Nanobody variants against a bacterial N-formylglutamate amidohydrolase

The target was a bacterial N-formylglutamate amidohydrolase: MTTFLFSCEHATCAVPEAHRELFRGAEDEVASTAGWEPGSLNLAQAFSMKFRTPLVHGDVTRLLIDLEQDGDARWSRFSLKLPEATRAKLIERHERPFRTQLAQRIGGDLQRHAAVLHVMIHTSAEIDGRVLLETPPQAPLAESIAAAWRGLLHSAEVDVLHVRGVEPAAAPAHLVREFPAAQYAQLRLTAAQSFFLEGRPWRWETLKKVLLDSLARAVAETDALSAPESPSTAPG

The starting nanobody was: QLQLVESGGGLVQAGGSMRLSCAASGSISGLYFGWHRQAPGKQRELVAAIYLRSTRYDDSVKGRFTISRDNTKNTVYLQMNSLKVEDTAVYYCARSLGIDIEPDYWGQGTQVTVSS

Predicted starting complex, target first:
């Protein structure tokens, strides 16, 4: 049926040794939400552990290279100062392996499963007390799963919004174009950072448990409704 | 229940400017908003939409109107410049669940009248 893949693009605010000088005097900014999405890796690891699937995650601050973006949007005001040859090496070292790993895992999973649900795990300071589920345009499988997940989260009293027709950022957009929408469901999950920044860590642990349990059920329900006749067992 | 209240409409001369406001009864963070308008005898049409940092405009207002939001005041704005008589309409603030999705909450509307 449908298997899971999880990714976390803005997992860390780490700065490689070779580029520490680039951020001298701006260390607080790199550690802030400008440099990464606090809590996102913790959440993504919980999904990876619950569903026993590998996690693909970023390894450097987005102020060095933004793994969701292409072109000039990859670079912050800091990393844009680097020579073009150095920026090319950052693409080779960080962006190319991240994108290749995702595409290879999706392709491999589709050899053994009818579909892959790829949940991209994020947190944000720009939303408050909410969970967002964003699905791309023209993606019925993703929309069905997100609608079921939203319903279960709403029943558990999570303030959740399912926003449809959201164009993905550049990196996830490549995957949407590469794989058929009937086989590859892409969903962007964003949890508000207020769930853990307000000094109530058990709210975060409760949210994580609800997210994990409700996703498992949402996919099971969607698979049951969409289960076709077996395509490989020809009569006769 | 989300409640939306528009304000700022009125009478303005062609070429003038006007700013509409839409006050929400609760948090607007993460919500998808649109300004719609309905001229006399015409169907209601989307004028501008905003979601997080993204904006979208009808071609007839592009370059003249600007949609914006202030999450701390739970308010969405429409700045209208270089107004034309054709812009005369009732303007509605509306929330939807995504791009090209029918709004599920509407304000009561505010009249904008552009005189020549």
């Amino acid at each position: 049926m449908t298997t899971f893949l999880f990714s976390c693009e803005h997992a860390t605010c780490a700065v490689p040794e070779a580029h520490r000088e680039l951020f001298r005097g701006a260390e607080d900014e790199v550690a802030s939400t400008a440099g990464w999405e606090p809590g996102s890796l913790n959440l993504a690891q919980a999904f990876s552990m619950k569903f026993r699937t590998p996690l693909v995650h970023g390894d450097v601050t987005r102020l060095l290279i933004d793994l969701e973006q292409d072109g000039d949007a990859r670079w912050s005001r800091f990393s844009l100062k680097l020579p073009e040859a150095t920026r090319a090496k950052l693409i080779e070292r960080h962006e190319r392996p991240f994108r290749t790993q995702l595409a290879q895992r999706i392709g491999g999973d589709l050899q053994r499963h009818a579909a892959v649900l790829h949940v991209m795990i994020h947190t944000s300071a720009e939303i408050d007390g909410r969970v967002l589920l964003e699905t791309p345009p023209q993606a019925p499988l993703a929309e069905s799963i997100a609608a079921a997940w939203r319903g279960l989260l709403h029943s558990a009293e999570v303030d959740v919004l399912h926003v449809r027709g959201v164009e993905p950022a550049a990196a996830p957009a490549h995957l949407v174009r590469e794989f058929p929408a009937a086989q590859y469901a892409q969903l962007r999950l964003t949890a508000a950072q207020s769930f853990f920044l307000e000094g109530r860590p058990w709210r975060w642990e409760t949210l994580k448990k609800v997210l994990l349990d409700s996703l498992a059920r949402a996919v099971a329900e969607t698979d049951a409704l969409s289960a076709p006749e077996s395509p490989s067992t020809a009569p006769g | 229940q989300l409640q939306l209240v528009e304000s700022g409409g009125g009478l303005v001369q062609a070429g003038g400017s006007m700013r509409l406001s839409c006050a929400a009864s609760g948090s607007i963070s993460g919500l998808y908003f649109g300004w719609h308008r309905q001229a006399p005898g015409k169907q209601r049409e989307l004028v501008a939409a905003i979601y997080l940092r993204s904006t979208r405009y009808d071609d007839s207002v592009k370059g003249r109107f600007t949609i914006s939001r202030d999450n701390t005041k739970n308010t969405v704005y429409l700045q209208m410049n270089s107004l034309k008589v054709e812009d005369t309409a009732v303007y509605y603030c509306a929330r939807s669940l995504g791009i090209d999705i029918e709004p599920d909450y509407w304000g009561q509307g505010t009249q904008v009248t552009v005189s020549s």

Every structure and outcome here was a computer prediction, with nothing measured at the bench.

Step 1 put phenylalanine in place of Tyr51, a nanobody CDR2 residue that hydrogen-bonded to target Glu134 and lay against Glu134, Val163 and Val166. Predicted affinity was lower, and the starting design remained the template, the best design so far. The variant could not be placed reliably, suggesting that the hydroxyl's bond to Glu134 helped anchor the nanobody.

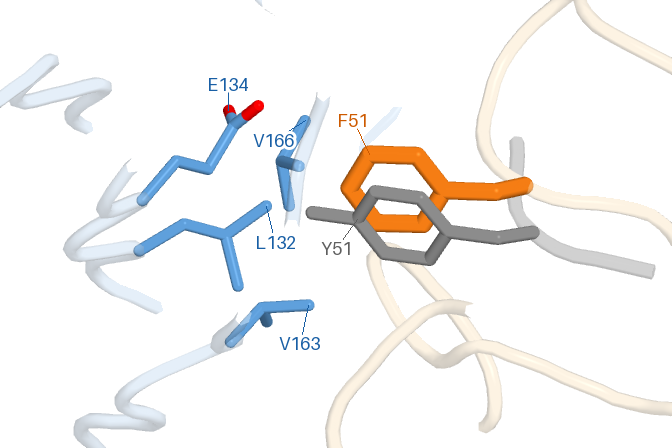
Phenylalanine (orange) in place of Tyr51 (gray), with target Glu134, Val163 and Val166 (blue). Here and below, any dashes link polar atoms that lie close in one sampled model; the discussion ignores those that don't recur across predictions.

Step 2 tried aspartate in place of Leu97 in CDR3, whose backbone hydrogen-bonded to that of target Arg164. The swap was predicted to strengthen binding greatly and entered the template. The backbone bond persisted, and nanobody Ile99 gained contact with target Val166. A negative charge probably suited the surroundings of Arg164, although no salt bridge appeared.

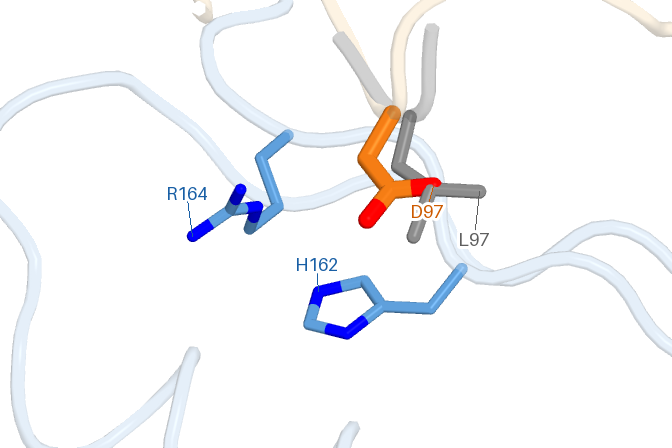
Aspartate in place of Leu97, with target His162 and Arg164.

Step 3 combined arginine in place of Leu52, which touched target Leu132 from CDR2, with phenylalanine in place of Ile99, which bonded to the backbone of target Arg164 and rested on Gly165 and Val166. The pair ranked better and was kept. Both residues retained those contacts, and Arg52 added a salt bridge to target Glu134, though near the like-charged Arg188. The bridge, the broader aromatic surface or both may have helped.

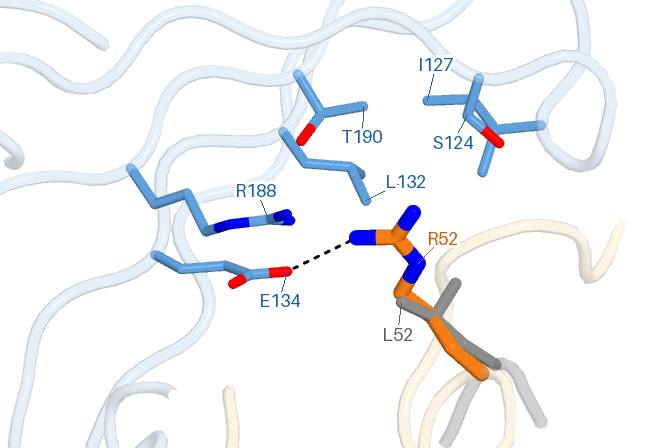
Arginine in place of Leu52, with target Leu132, Glu134 and Arg188.

Step 4 introduced isoleucine in place of Gly30 in CDR1 and tryptophan in place of Gly98 in CDR3. Gly30 grazed target Ile127, Leu132, Leu161 and Val163, while Gly98 grazed target Val163 and Arg164. Predicted affinity was far lower. No dependable complex emerged, perhaps because one or both sites lacked room or needed glycine's flexibility.

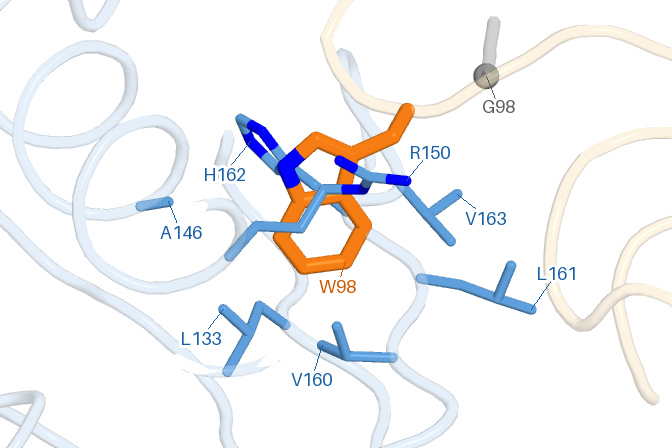
Tryptophan in place of Gly98, overlaid on the template's pose, with target Leu161, His162 and Val163.

Step 5 put isoleucine in place of Leu31, which contacted target Leu161, and serine in place of Arg53, whose initial salt bridge to target Glu126 had already lapsed. This was predicted to be beneficial and became the template. Ile31 only brushed target Arg130 and Leu161, and Ser53 made no lasting contact, so their own contacts did not explain the gain.

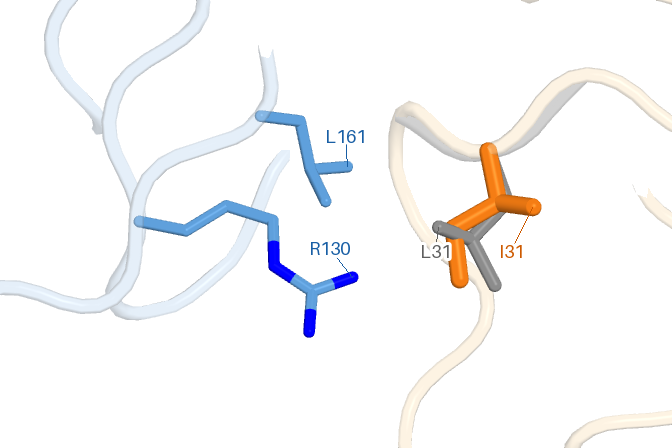
Isoleucine in place of Leu31, with target Arg130 and Leu161.

Step 6 paired threonine in place of Gly30, beside target Ile127 and Leu132, with phenylalanine in place of Tyr51, the partner of target Glu134. The variant ranked far worse. Its position on the target was uncertain, and crowding by threonine may have compounded the loss of the tyrosine hydroxyl.

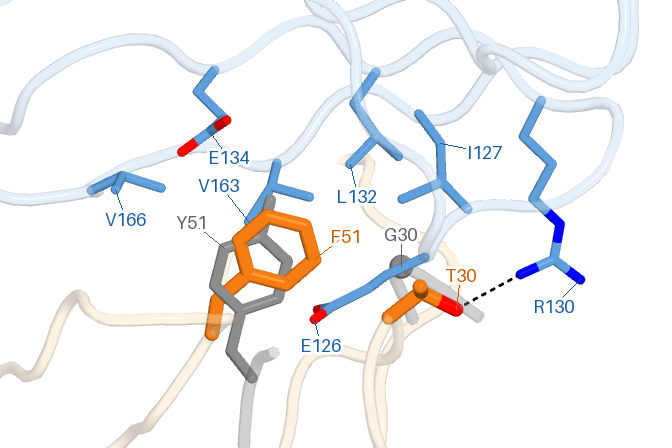
Threonine in place of Gly30 and phenylalanine in place of Tyr51, with target Ile127, Leu132 and Glu134.

Step 7 tested asparagine in place of Ile31 and isoleucine in place of Gly98, residues lightly touching target Leu161 and Val163, respectively. Together they were predicted to weaken binding sharply. No clear binding mode remained. As in step 4, bulk at position 98 was a possible cause, but it was not tested alone.

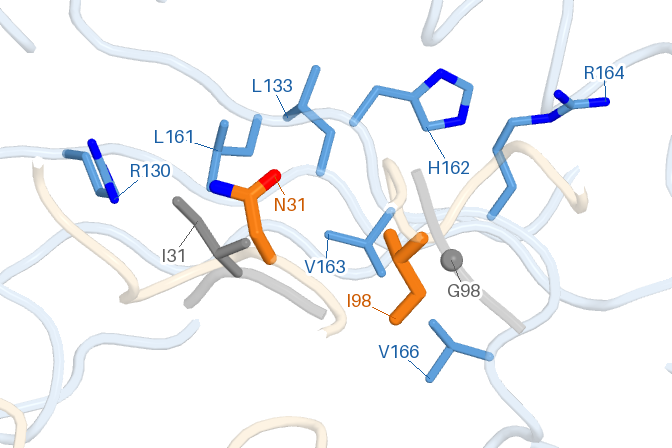
Asparagine in place of Ile31 and isoleucine in place of Gly98, overlaid on the template's pose, with target Leu161 and Val163.

Step 8 used serine in place of Arg52, which by then formed salt bridges with target Glu126 and Glu134, and glutamate in place of Ile101, which leaned on target Arg164 from CDR3. Predicted affinity fell steeply. The complex could not be modelled with confidence, plausibly through loss of the bridges, the nonpolar contact or both.

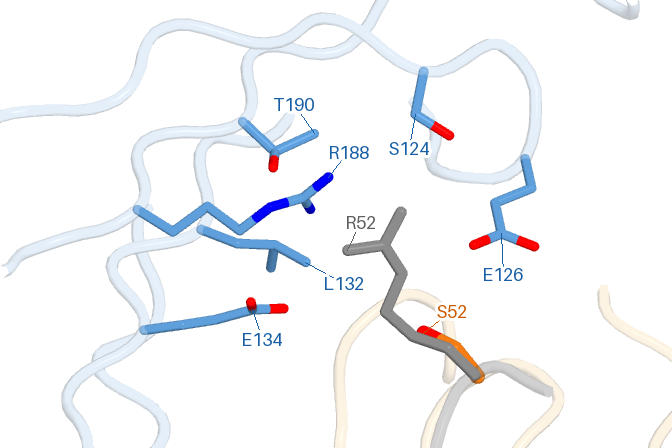
Serine in place of Arg52, overlaid on the template's pose, with target Glu126 and Glu134.

Step 9 brought methionine in place of Phe33, a CDR1 residue without stable target contact, and serine in place of Ile101, next to target Arg164. The pair was predicted to be strongly deleterious. Met33 likewise made no stable contact, and Ser101 scarcely reached Arg164. Serine may have been too small to cover the arginine, or Phe33 may have supported the nanobody's loops.

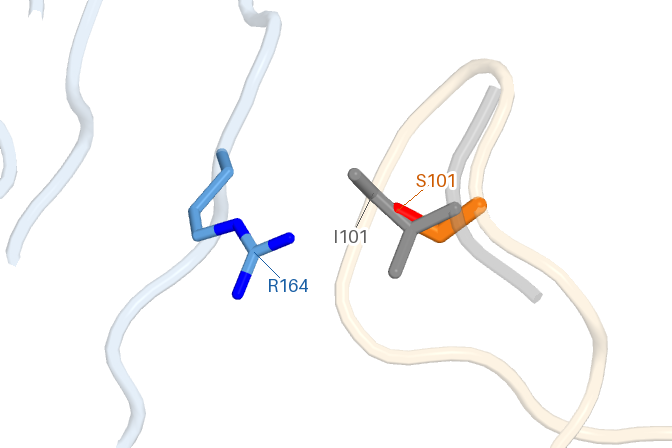
Serine in place of Ile101, with target Arg164.

Step 10 altered CDR1 with methionine in place of Ser27, whose backbone bonded to target Arg130, and leucine in place of Gly30, near target Ile127. It ranked far worse. The nanobody found no convincing placement, again consistent with limited room at position 30, though methionine could have contributed.

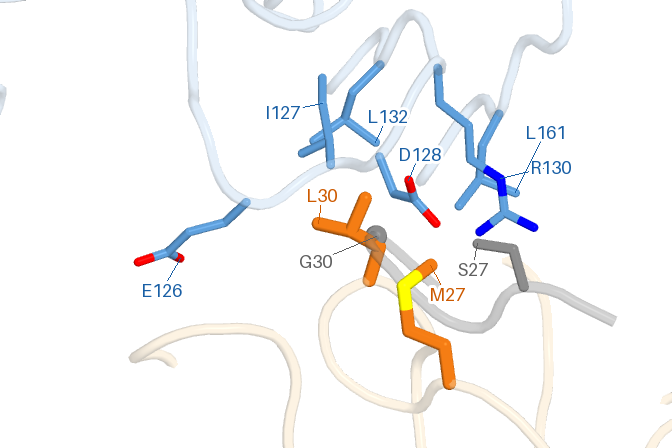
Methionine in place of Ser27 and leucine in place of Gly30, with target Ile127 and Arg130.

Step 11 put glutamine in place of Phe99, which covered target Gly165 and Val166, and glutamate in place of Ile101, against target Arg164. Predicted binding was much weaker. Gln99 lost the packing and the backbone bond to Arg164, Glu101 held no steady contact, and nanobody Ser27 lost its bond to target Arg130. This stretch of CDR3 apparently needed nonpolar side chains, even beside a positive charge.

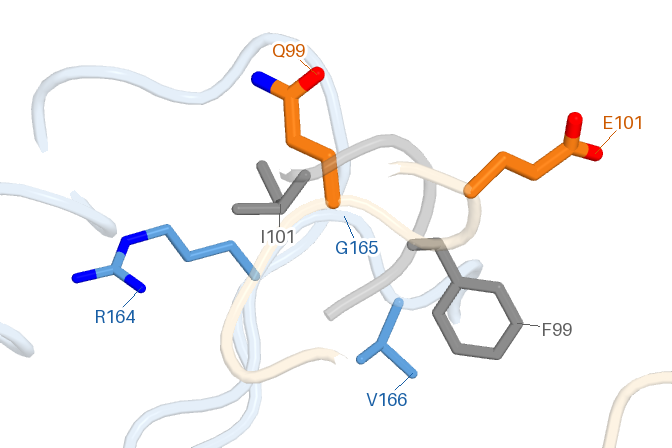
Glutamine in place of Phe99 and glutamate in place of Ile101, with target Arg164, Gly165 and Val166.

Step 12 tried lysine in place of Tyr51, which sat against target Glu134, Val163 and Val166. This single swap ranked far worse. No reliable complex was obtained. Lysine could in principle pair with glutamate, but probably could not reproduce the ring's fit against the valines.

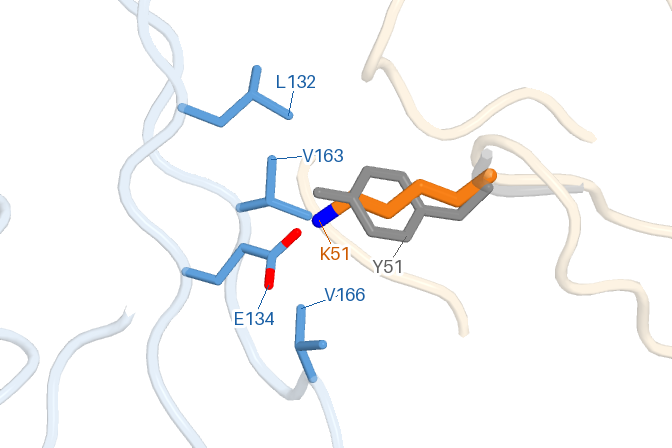
Lysine in place of Tyr51, overlaid on the template's pose, with target Glu134, Val163 and Val166.

Step 13 put lysine in place of Arg52, which touched target Leu132 and bridged Glu126 and Glu134. Predicted affinity was lower. Lys52 kept the Glu134 bridge and stayed near target Arg188 but lost Glu126 and Leu132, while nanobody Ser27 gained a hydrogen bond to target Arg130. Arginine's longer reach and broad, flat tip seemed to matter beyond its charge.

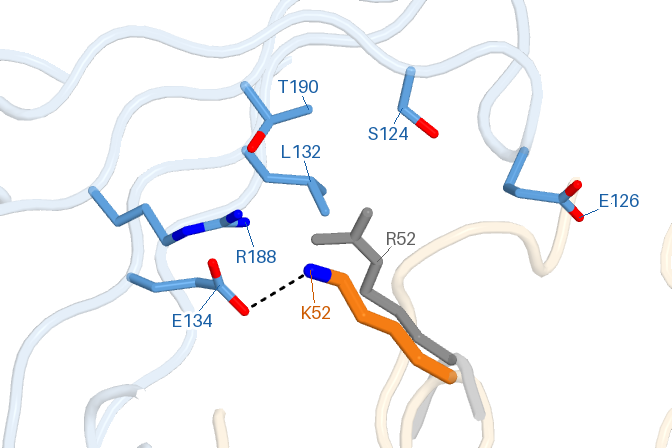
Lysine in place of Arg52, with target Glu126, Leu132 and Glu134.

Step 14 joined valine in place of Tyr32, which had no persistent target contact, with serine in place of Ile101, the neighbor of target Arg164. The result was predicted to be highly deleterious. Val32 grazed target Val163, and nanobody Ser101 and Asp97 gained polar bonds to Arg164, as did Arg56 to target Gly165. However, CDR1 lost its bonds to target Asp128 and Arg130, and nanobody Phe99 came off Gly165. These losses may have outweighed the gains.

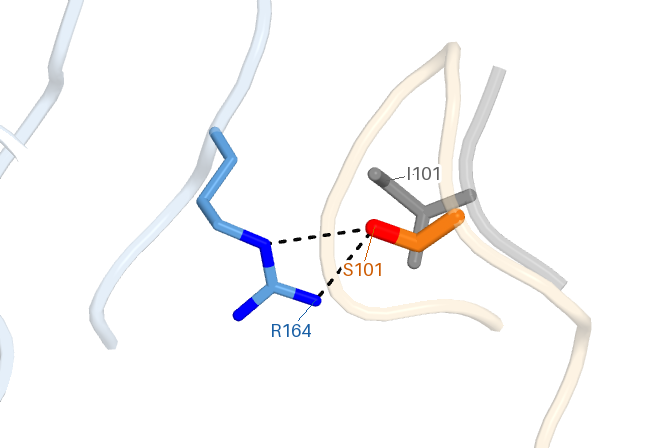
Serine in place of Ile101, with target Arg164.

Step 15 introduced aspartate in place of Ser29, which lay on target Ile127 and bonded to Asp128 and Arg130, and glutamate in place of Asp97, the backbone partner of target Arg164. The variant ranked worse. Those contacts all survived, and Glu97 even added a salt bridge to Arg164, leaving the decline unexplained.

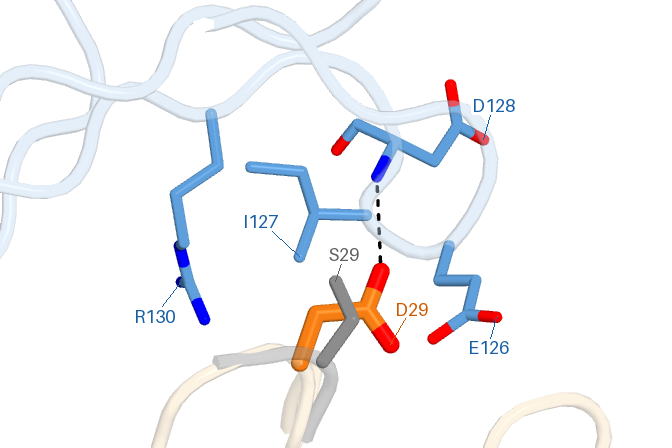
Aspartate in place of Ser29, with target Ile127, Asp128 and Arg130.

Step 16 combined leucine in place of Tyr51, bonded to target Glu134, with serine in place of Ile101, resting on target Arg164. Predicted affinity dropped greatly. No trustworthy placement emerged, in keeping with the earlier signs that both original side chains suited their sites.

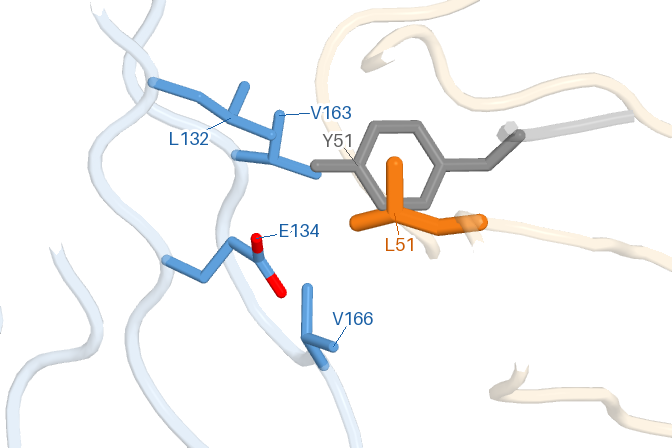
Leucine in place of Tyr51, with target Glu134, Val163 and Val166.

Step 17 tested tyrosine in place of Gly30, which skimmed target Ile127 and Leu132, and leucine in place of Ile101, against target Arg164. It ranked far worse. Tyr30 pressed against target Ser124, Glu126, Ile127 and Leu132, but the nanobody shifted. Its Ser29 traded target Ile127 and Asp128 for Glu126, its Ser27 lost target Arg130, and Leu101 had no steady contact. The ring may have fitted only by displacing the nanobody.

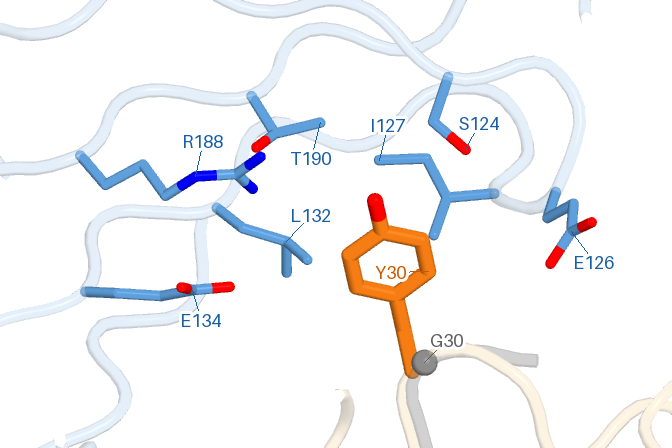
Tyrosine in place of Gly30, with the template overlaid on the variant's pose beside target Ser124, Glu126, Ile127 and Leu132.

The best design came from step 5. It carried Ile31, Arg52, Ser53, Asp97 and Phe99, had a confidently predicted interface and ranked far better than the start: QLQLVESGGGLVQAGGSMRLSCAASGSISGIYFGWHRQAPGKQRELVAAIYRSSTRYDDSVKGRFTISRDNTKNTVYLQMNSLKVEDTAVYYCARSDGFDIEPDYWGQGTQVTVSS

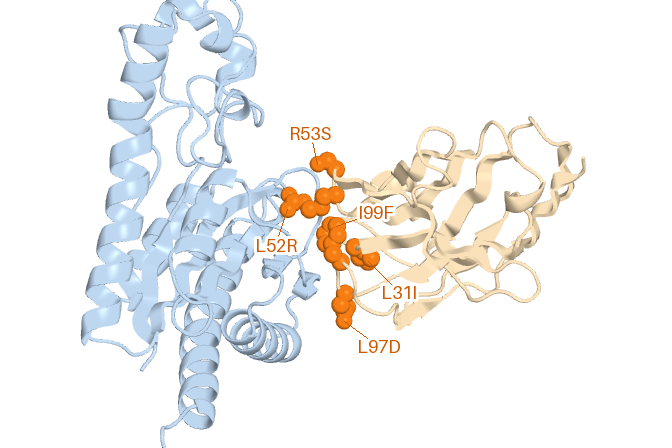
The final complex, with the target pale blue, the nanobody pale orange and side chains differing from the start as orange spheres.

The predictions favored a nanobody with tyrosine at 51 against target Glu134, Val163 and Val166, and arginine at 52 spanning target Glu126 and Glu134. In CDR3 they favored aspartate at 97 and a hydrophobic residue such as phenylalanine at 99, both bonded to the backbone of target Arg164, with isoleucine at 101 resting on that arginine. Nanobody Ser27, Ser29 and framework Asn71 held the target loop from Glu126 to Arg130.

They disfavored replacing the nanobody's Tyr51 or Arg52 and, on the evidence of paired swaps only, enlarging Gly30 or Gly98 or making positions 99 and 101 polar. Extra hydrogen bonds or salt bridges did not by themselves ensure higher predicted affinity.